# Antibody substitutions against a Sphingomonas dodecin domain protein

The target is a dodecin domain-containing protein from Sphingomonas sp. BK235. Its binding site combines a largely nonpolar helix face with neighbouring beta strands, and the binder is an antibody Fv.

Target: MPRFAITYSGAGMANVSVERHDSRAEARRAAVSTATSMLLAEGDRFQQGAVDCEVRHEVTGRAERFRVTLSVQKVA

Starting Fv: VH: QVQLEQSGAEVKKPGSSVKVSCKASGPNANYYAISWVRQAPGQGLEWMGRILPLTGYANYAQKFQGRVTFTADKSTATSYMELRSLKSEDTAVYYCARERFFGKVYGMDVWGLGTTVTVSS VL: DIVMTQSPLSLPVIPGEPASISCRSSQSLLYSNGINYLDWYLQKPGQSPQLLIYLASNRFSGVPDRFSGSGSGTDFTLTISRVEAEDVGVYYCLQTLQVNPRTFGGGTKLEIK

The predicted pose of the binder on its target:
């Protein structure tokens, strides 16, 4: 099972998690789940914020970068 | 104030299953990860895995892969650990712990009181 | 898996004196962002573990300043500048770099002489 380094950054923090996943797609899903939990758990800080994610395969060095955002917009 | 309330002690026979509950109180309870950690009598701490209650996503330590299942009921803010095919070496105190993700507070900052599971014939 | 080795296994101390607990990892816990992913926990007799130090050197809220964490890479130390009777218990380090699995050290029992 390959290892991925998943980096989360935003709101003055940087956090890393080295995880084993069957595929990059699974690592990406884990990253999105975690970033979503981060945004909702610290609600006031992240309800209109973002977590920048990097998923890096530790052997090949291939990386994906994406941003998970939470926003609340008034709907007239 | 965040608190983790665990279910009561259990006595089980080898080959059976046990399901331990962990009810979280406080704001945003479903958004924090819950880790499961066990401690056999006179032994150290052993990490079993974690669940993200919001999404149901779980990670299991390889030692327990296939024998343990984590679930979460968001409506009651309760997480569950089910360990199957119990053996005498599974006799332990089972803890749940909340994980913080961010900067100034990181790590397992709130722990349940533990649930003693005794596996004997 | 990252193996965590603690020493000593047992540490008898006289109240008022300093204490030092070592934790060594089989792989570096220093990530390229300059952060060491190691925590320290205390389990007092009959209690659940409690967080003391996170990310090698940061005291958790409410932890007295006589506790400090230091080290980098593979070698880490928890220092208690003046041991008090309430500090009795088993201290565990935990590596948090690798999530599957996270691994604890074997523990160091601090006790009063």
């Amino acid at each position: 099972m390959p290892r991925f380094a998943i980096t989360y950054s935003g709101a003055g923090m940087a956090n890393v998690s080295v995880e084993r996943h069957d595929s990059r797609a699974e690592a990406r899903r884990a990253a999105v789940s975690t970033a979503t939990s981060m945004l909702l758990a610290e609600g006031d800080r992240f309800q209109q914020g973002a977590v920048d994610c990097e998923v890096r395969h530790e052997v090949t060095g291939r990386a994906e970068r994406f941003r998970v955002t939470l926003s609340v917009q008034k709907v007239a | 104030q965040v608190q983790l309330e665990q279910s009561g002690a259990e006595v089980k026979k080898p080959g059976s299953s046990v399901k331990v509950s962990c009810k979280a109180s406080g704001p945003n309870a479903n958004y924090y990860a819950i880790s499961w950690v066990r401690q056999a009598p006179g032994q150290g701490l052993e990490w079993m895995g974690r669940i993200l209650p919001l999404t149901g996503y779980a990670n299991y330590a390889q030692k327990f892969q296939g024998r343990v299942t984590f679930t979460a009921d968001k409506s009651t803010a309760t997480s569950y650990m089910e360990l199957r095919s119990l053996k005498s070496e599974d006799t332990a105190v089972y803890y749940c712990a909340r994980e913080r993700f961010f900067g100034k507070v990181y790590g397992m900052d709130v722990w349940g009181l533990g649930t003693t599971v005794t596996v004997s014939s | 898996d990252i193996v965590m080795t603690q020493s000593p296994l047992s540490l008898p101390v006289i109240p008022g004196e300093p204490a030092s607990i070592s934790c060594r990892s089989s792989q570096s816990l220093l990530y390229s962002n300059g952060i060491n992913y190691l925590d320290w926990y205390l389990q007092k007799p009959g209690q659940s573990p409690q967080l003391l130090i996170y990310l090698a050197s940061n005291r958790f809220s409410g932890v007295p300043d006589r506790f400090s964490g230091s080290g980098s890479g593979t070698d880490f130390t928890l220092t208690i500048s003046r041991v008090e009777a309430e500090d009795v218990g088993v201290y565990y380090c935990l590596q948090t770099l690798q999530v599957n699995p996270r691994t604890f050290g074997g523990g160091t029992k601090l006790e009063i002489k």

All structures and outcomes here are computed rather than measured, so real binding may differ. Numbering is sequential along each chain. Antibody residues are labelled heavy or light, and unlabelled residues belong to the target. Each mutant is built on and compared with the template, meaning the best design so far.

## 1. Heavy L52S

Heavy L52, in CDR-H2, rests against S33 and T34 on the helix. With serine, predicted affinity is far lower, and the template stays. No reliable pose emerges, but a small polar side chain probably cannot replace leucine's nonpolar packing.

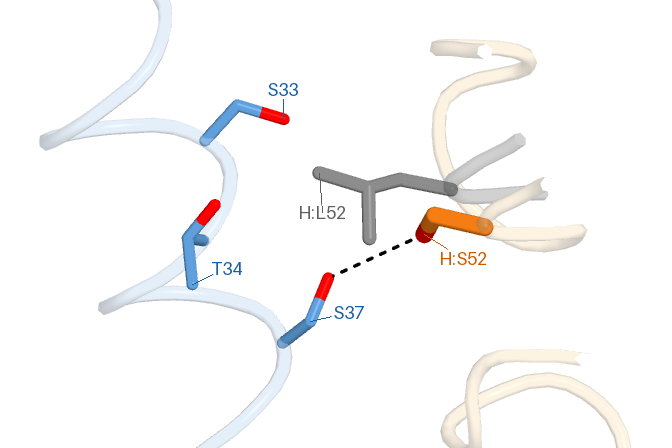
Heavy L52S near S33, T34 and S37, with the old side chain gray, the new one orange and target residues blue. Each close-up shows one of several predicted models, with close polar atoms joined by dashes; the text follows the consensus of the predictions, so the two can differ.

## 2. Heavy N28M

In CDR-H1, heavy N28 touches A41 and hydrogen-bonds to its backbone. The mutant is a poorer predicted binder and is dropped. Its placement is uncertain, though methionine's inability to donate that hydrogen bond is a plausible cause.

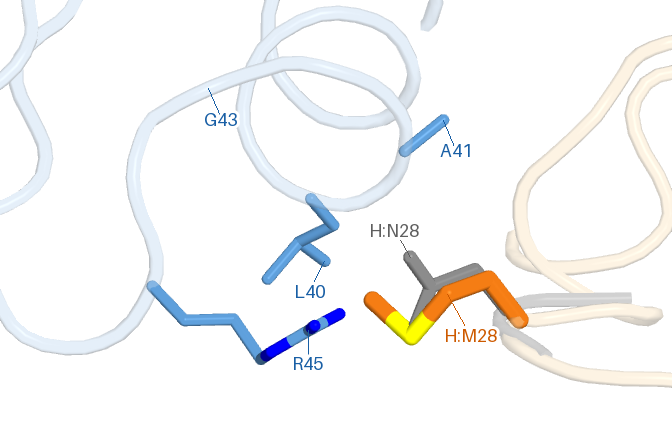
Heavy N28M beside L40 and A41.

## 3. Light Y31L

Light Y31, in CDR-L1, covers strand residues A5 and V16. The modelled interaction gets much weaker, so tyrosine stays. There is no dependable structure to inspect, but hydrophobicity alone seems insufficient: this surface may prefer a broad, flat ring.

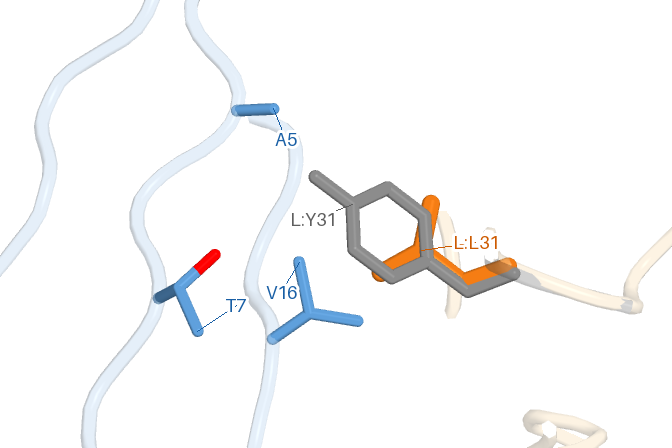
Light Y31L laid onto the earlier design's pose, near A5, T7 and V16.

## 4. Heavy T55D + light Y31H

Heavy T55 contacts S33 from CDR-H2, while light Y31 lies over A5 and V16. Predicted affinity falls sharply, and the pair is discarded without a trustworthy pose. Burying aspartate's charge could be costly, as could putting a smaller, more polar ring on nonpolar residues. The effects cannot be separated.

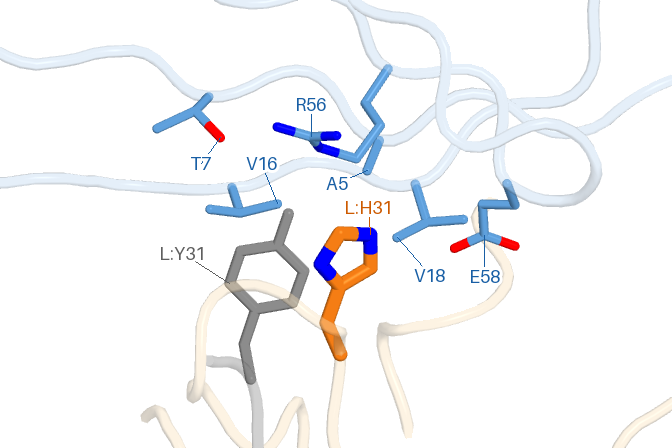
Light Y31H with A5, V16 and surrounding target residues.

## 5. Heavy E99W + light S32R

Neither heavy E99 in CDR-H3 nor light S32 in CDR-L1 touches the target consistently. This mutant is a better predicted binder and becomes the template.

Light R32 now lies against R56 despite their like charges, and light L97 gains contact with V16. Heavy W99 still makes no steady target contact. Added packing may outweigh the repulsion, or tryptophan may support its loop, but neither substitution can be credited alone.

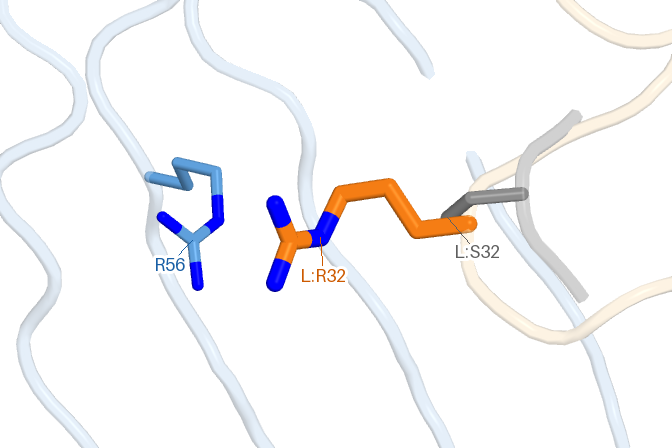
Light S32R next to R56.

## 6. Heavy Y32F

Heavy Y32, in CDR-H1, leans on A41 and E42. Predicted affinity is about the same, and the template is retained. Phenylalanine keeps both contacts, suggesting the hydroxyl is dispensable. Elsewhere, packing is lost between heavy Y57 and H21 and between heavy R100 and E42, without evident cost.

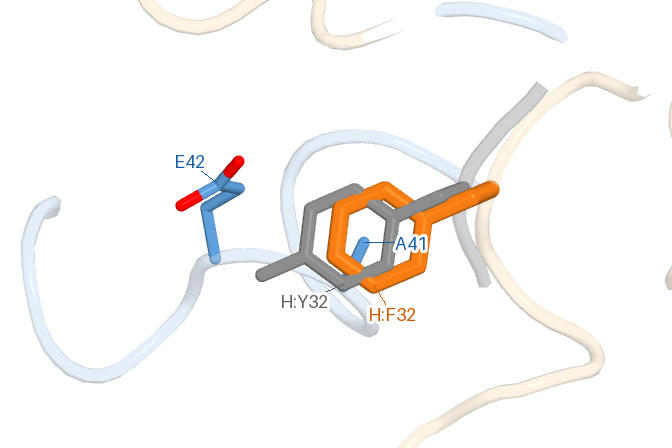
Heavy Y32F beside A41 and E42.

## 7. Heavy L52S + heavy Y57G

Both positions are in CDR-H2: heavy L52 meets S33 and T34, while heavy Y57 touches H21 and A30 and hydrogen-bonds to E19. The result is a far poorer predicted binder, which is set aside. It cannot be placed reliably. Heavy L52S was already very damaging alone, so glycine's share is unknown.

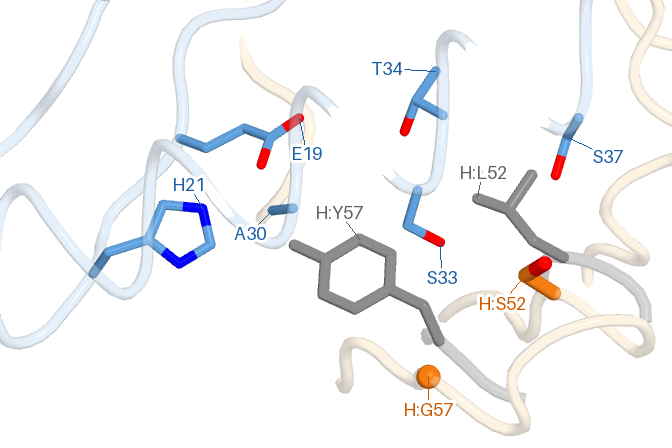
Heavy L52S + heavy Y57G near E19, H21, A30, S33 and T34.

## 8. Heavy Y31F + heavy Y57S

Heavy Y31, in CDR-H1, covers L40 and A41, and heavy Y57 spans E19, H21 and A30. The modelled interaction gets weaker, so neither substitution is kept.

Phenylalanine preserves its contacts, but serine only grazes S33. The salt bridge from heavy R50 to E19 also disappears, as does light Y37's contact with N15. Shortening heavy Y57 is the likelier cause, although it is not isolated.

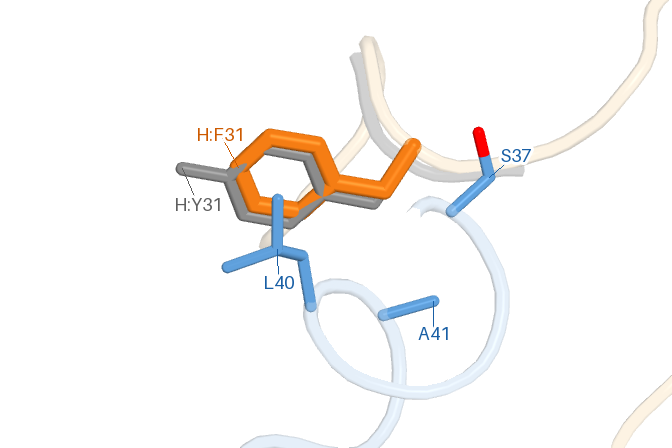
Heavy Y31F near S37, L40 and A41.

## 9. Light N100D

Light N100, in CDR-L3, just brushes V18, E19 and R20. Predicted affinity is higher with aspartate, which joins the template.

Light D100 settles against E19 and R20, forming a salt bridge and backbone-mediated hydrogen bonds with R20, while light V99 loses contact with E19. Aspartate is nearly the same size as asparagine, so charge pairing probably draws the loop in.

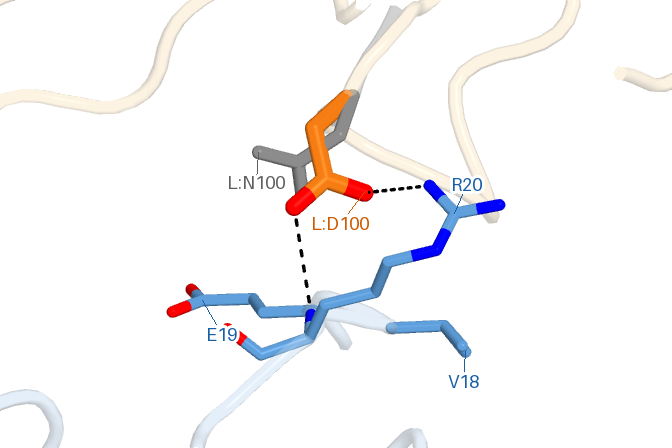
Light N100D alongside V18, E19 and R20.

## 10. Heavy L54Y + heavy T55L

In CDR-H2, heavy L54 sits against T36 and L40, and heavy T55 touches and hydrogen-bonds to S33. The pair lowers predicted affinity and is not carried forward. Tyrosine retains only L40, while the new leucine reaches S33 and T36 but cannot make the hydrogen bond. Extra bulk apparently does not make up for the original fit.

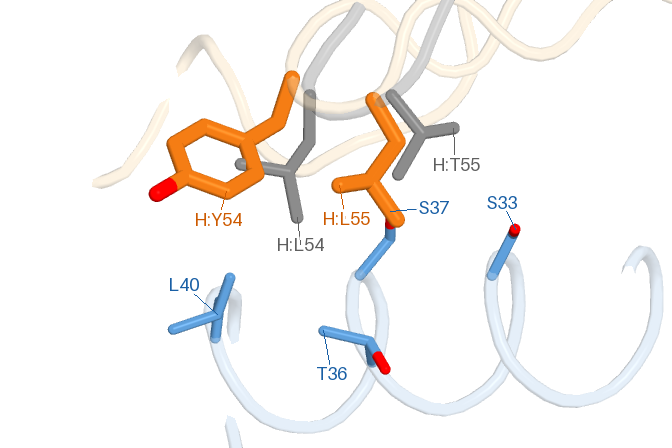
Heavy L54Y + heavy T55L by S33, T36 and L40.

## 11. Heavy Y57R

In this template, heavy Y57 hydrogen-bonds to E19 and H21 and rests on H21 and A30. The modelled interaction is essentially unchanged, and tyrosine stays. Arginine forms a salt bridge with E26 and runs along R29, A30 and S33, seemingly trading one useful set of contacts for another.

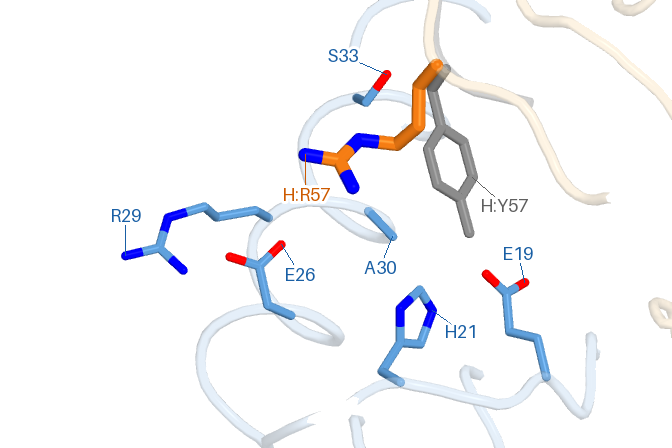
Heavy Y57R among E19, H21, E26, R29, A30 and S33.

## 12. Light R32Y + light Y37R

In CDR-L1, light R32 contacts R56, while light Y37 covers N15 and V16 and hydrogen-bonds to the A14 backbone. Predicted affinity is much lower, so the template stands.

The new tyrosine hydrogen-bonds to E54, but the new arginine keeps only V16. The antibody shifts, losing heavy Y106's bond to the V16 backbone and the packing of heavy Y32 on E42 and light V99 on S17. Removing the ring beside the strand may be responsible, though either substitution could contribute.

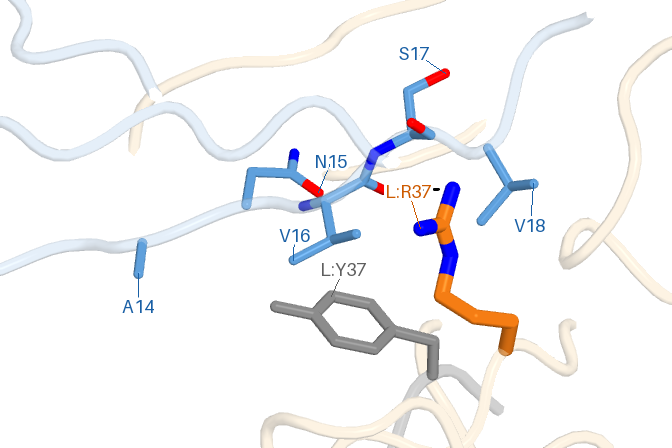
Light Y37R near A14, N15 and V16.

## 13. Heavy Y57I + light L97Q

Heavy Y57 engages E19, H21 and A30. Light L97, in CDR-L3, nestles against V16 and V18 and pairs with the V18 backbone. This much poorer predicted binder is rejected, and its binding geometry is unresolved. Isoleucine lacks tyrosine's hydroxyl, and polar glutamine probably suits two valines poorly. Either could matter.

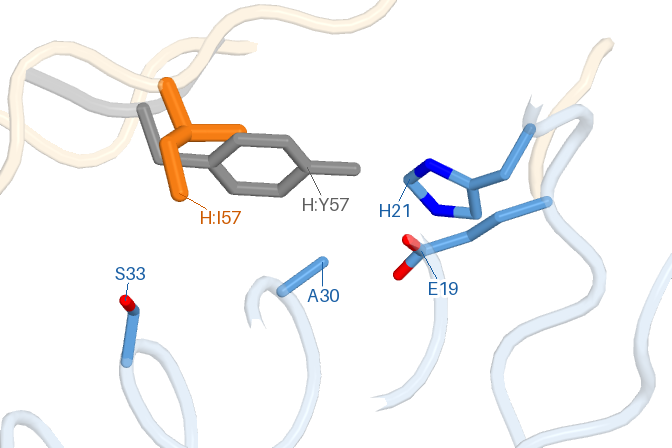
Heavy Y57I near E19, H21 and A30.

## 14. Heavy F101M

Heavy F101, in CDR-H3, presses against M38. Predicted affinity hardly moves, and the template keeps phenylalanine. Methionine also reaches M38, suggesting that nonpolar bulk suffices here without an aromatic ring.

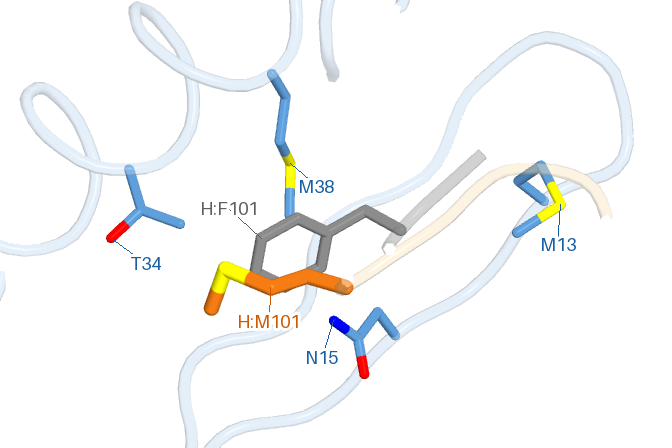
Heavy F101M with M13, N15, T34 and M38.

## 15. Heavy Y32H

Heavy Y32 touches A41 and E42 and, in this template, hydrogen-bonds to E42. The mutant is a comparable predicted binder and is not adopted. Histidine merely skims A41, and heavy R100 loses its salt bridge to E42, while heavy F101 gains T34. Either that gain compensates or the E42 contacts contribute little.

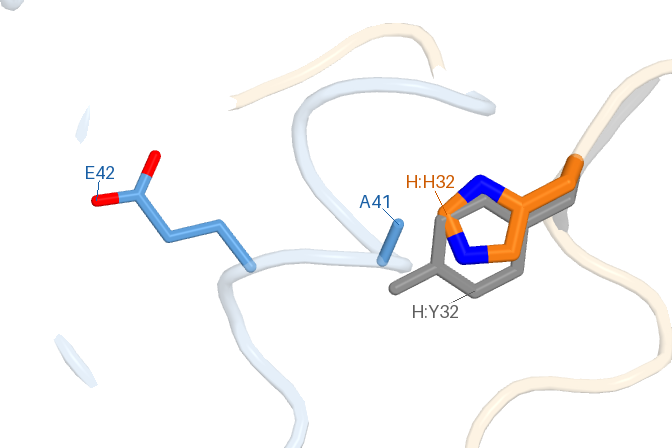
Heavy Y32H beside A41 and E42.

## 16. Heavy N59Y + heavy F101G

Heavy N59, in CDR-H2, scarcely reaches E19, and heavy F101 rests on M38. The modelled interaction becomes far weaker, and both substitutions are dropped.

Tyrosine gains contact with E19 and a hydrogen bond to the R20 backbone, but the bonds from heavy Y57 to E19 and from light D100 to that backbone vanish. Glycine's backbone bonds to N15, and its position no longer contacts M38. Lost nonpolar packing, crowding around E19 and R20, or both could explain the drop.

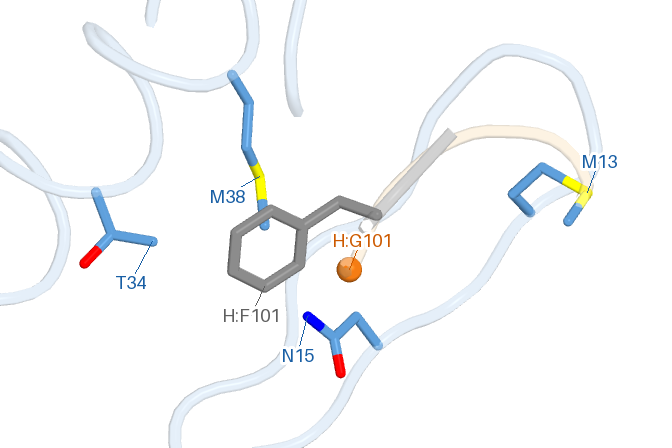
Heavy F101G with M13, N15, T34 and M38.

## The final design and what the target wants

The best design is mutant 9, carrying heavy E99W + light S32R + light N100D. Its predicted affinity is far higher than that of the starting Fv, although the interface is modelled with only moderate confidence.

Final Fv: VH: QVQLEQSGAEVKKPGSSVKVSCKASGPNANYYAISWVRQAPGQGLEWMGRILPLTGYANYAQKFQGRVTFTADKSTATSYMELRSLKSEDTAVYYCARWRFFGKVYGMDVWGLGTTVTVSS VL: DIVMTQSPLSLPVIPGEPASISCRSSQSLLYRNGINYLDWYLQKPGQSPQLLIYLASNRFSGVPDRFSGSGSGTDFTLTISRVEAEDVGVYYCLQTLQVDPRTFGGGTKLEIK

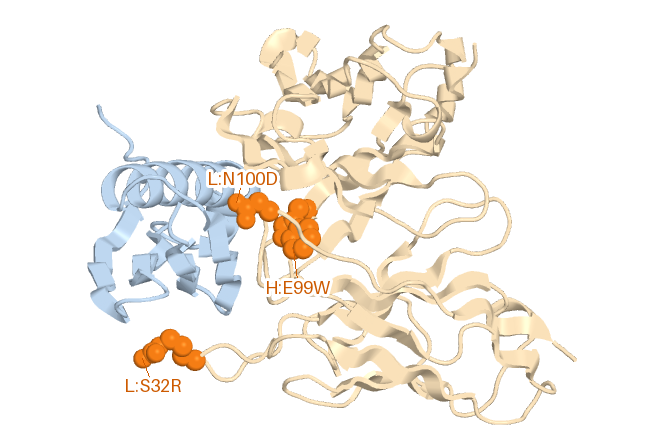
The final complex, with the target pale blue, the binder pale orange and side chains that differ from the start as orange spheres.

Along the strands, the predictions favor an acidic residue at light 100 to pair with R20, the only gain traced to a single substitution. They also favor tyrosine at light 31 over A5 and V16, and heavy W99 with light R32 as a pair. Keeping light Y37 and light L97 around V16 looks sensible, though that evidence comes from double mutants.

On the helix, they favor leucine at heavy 52, a hydrogen-bond donor at heavy 28, and the existing heavy L54 and heavy T55. Heavy 57 accepts tyrosine or arginine, both long with polar tips. Heavy 101 accepts phenylalanine or methionine, and heavy 32 tolerates other rings.

The modelled results argue against shrinking packing residues to serine or glycine, putting more polar side chains against V16 and V18, and trading hydrogen bonds for bulk.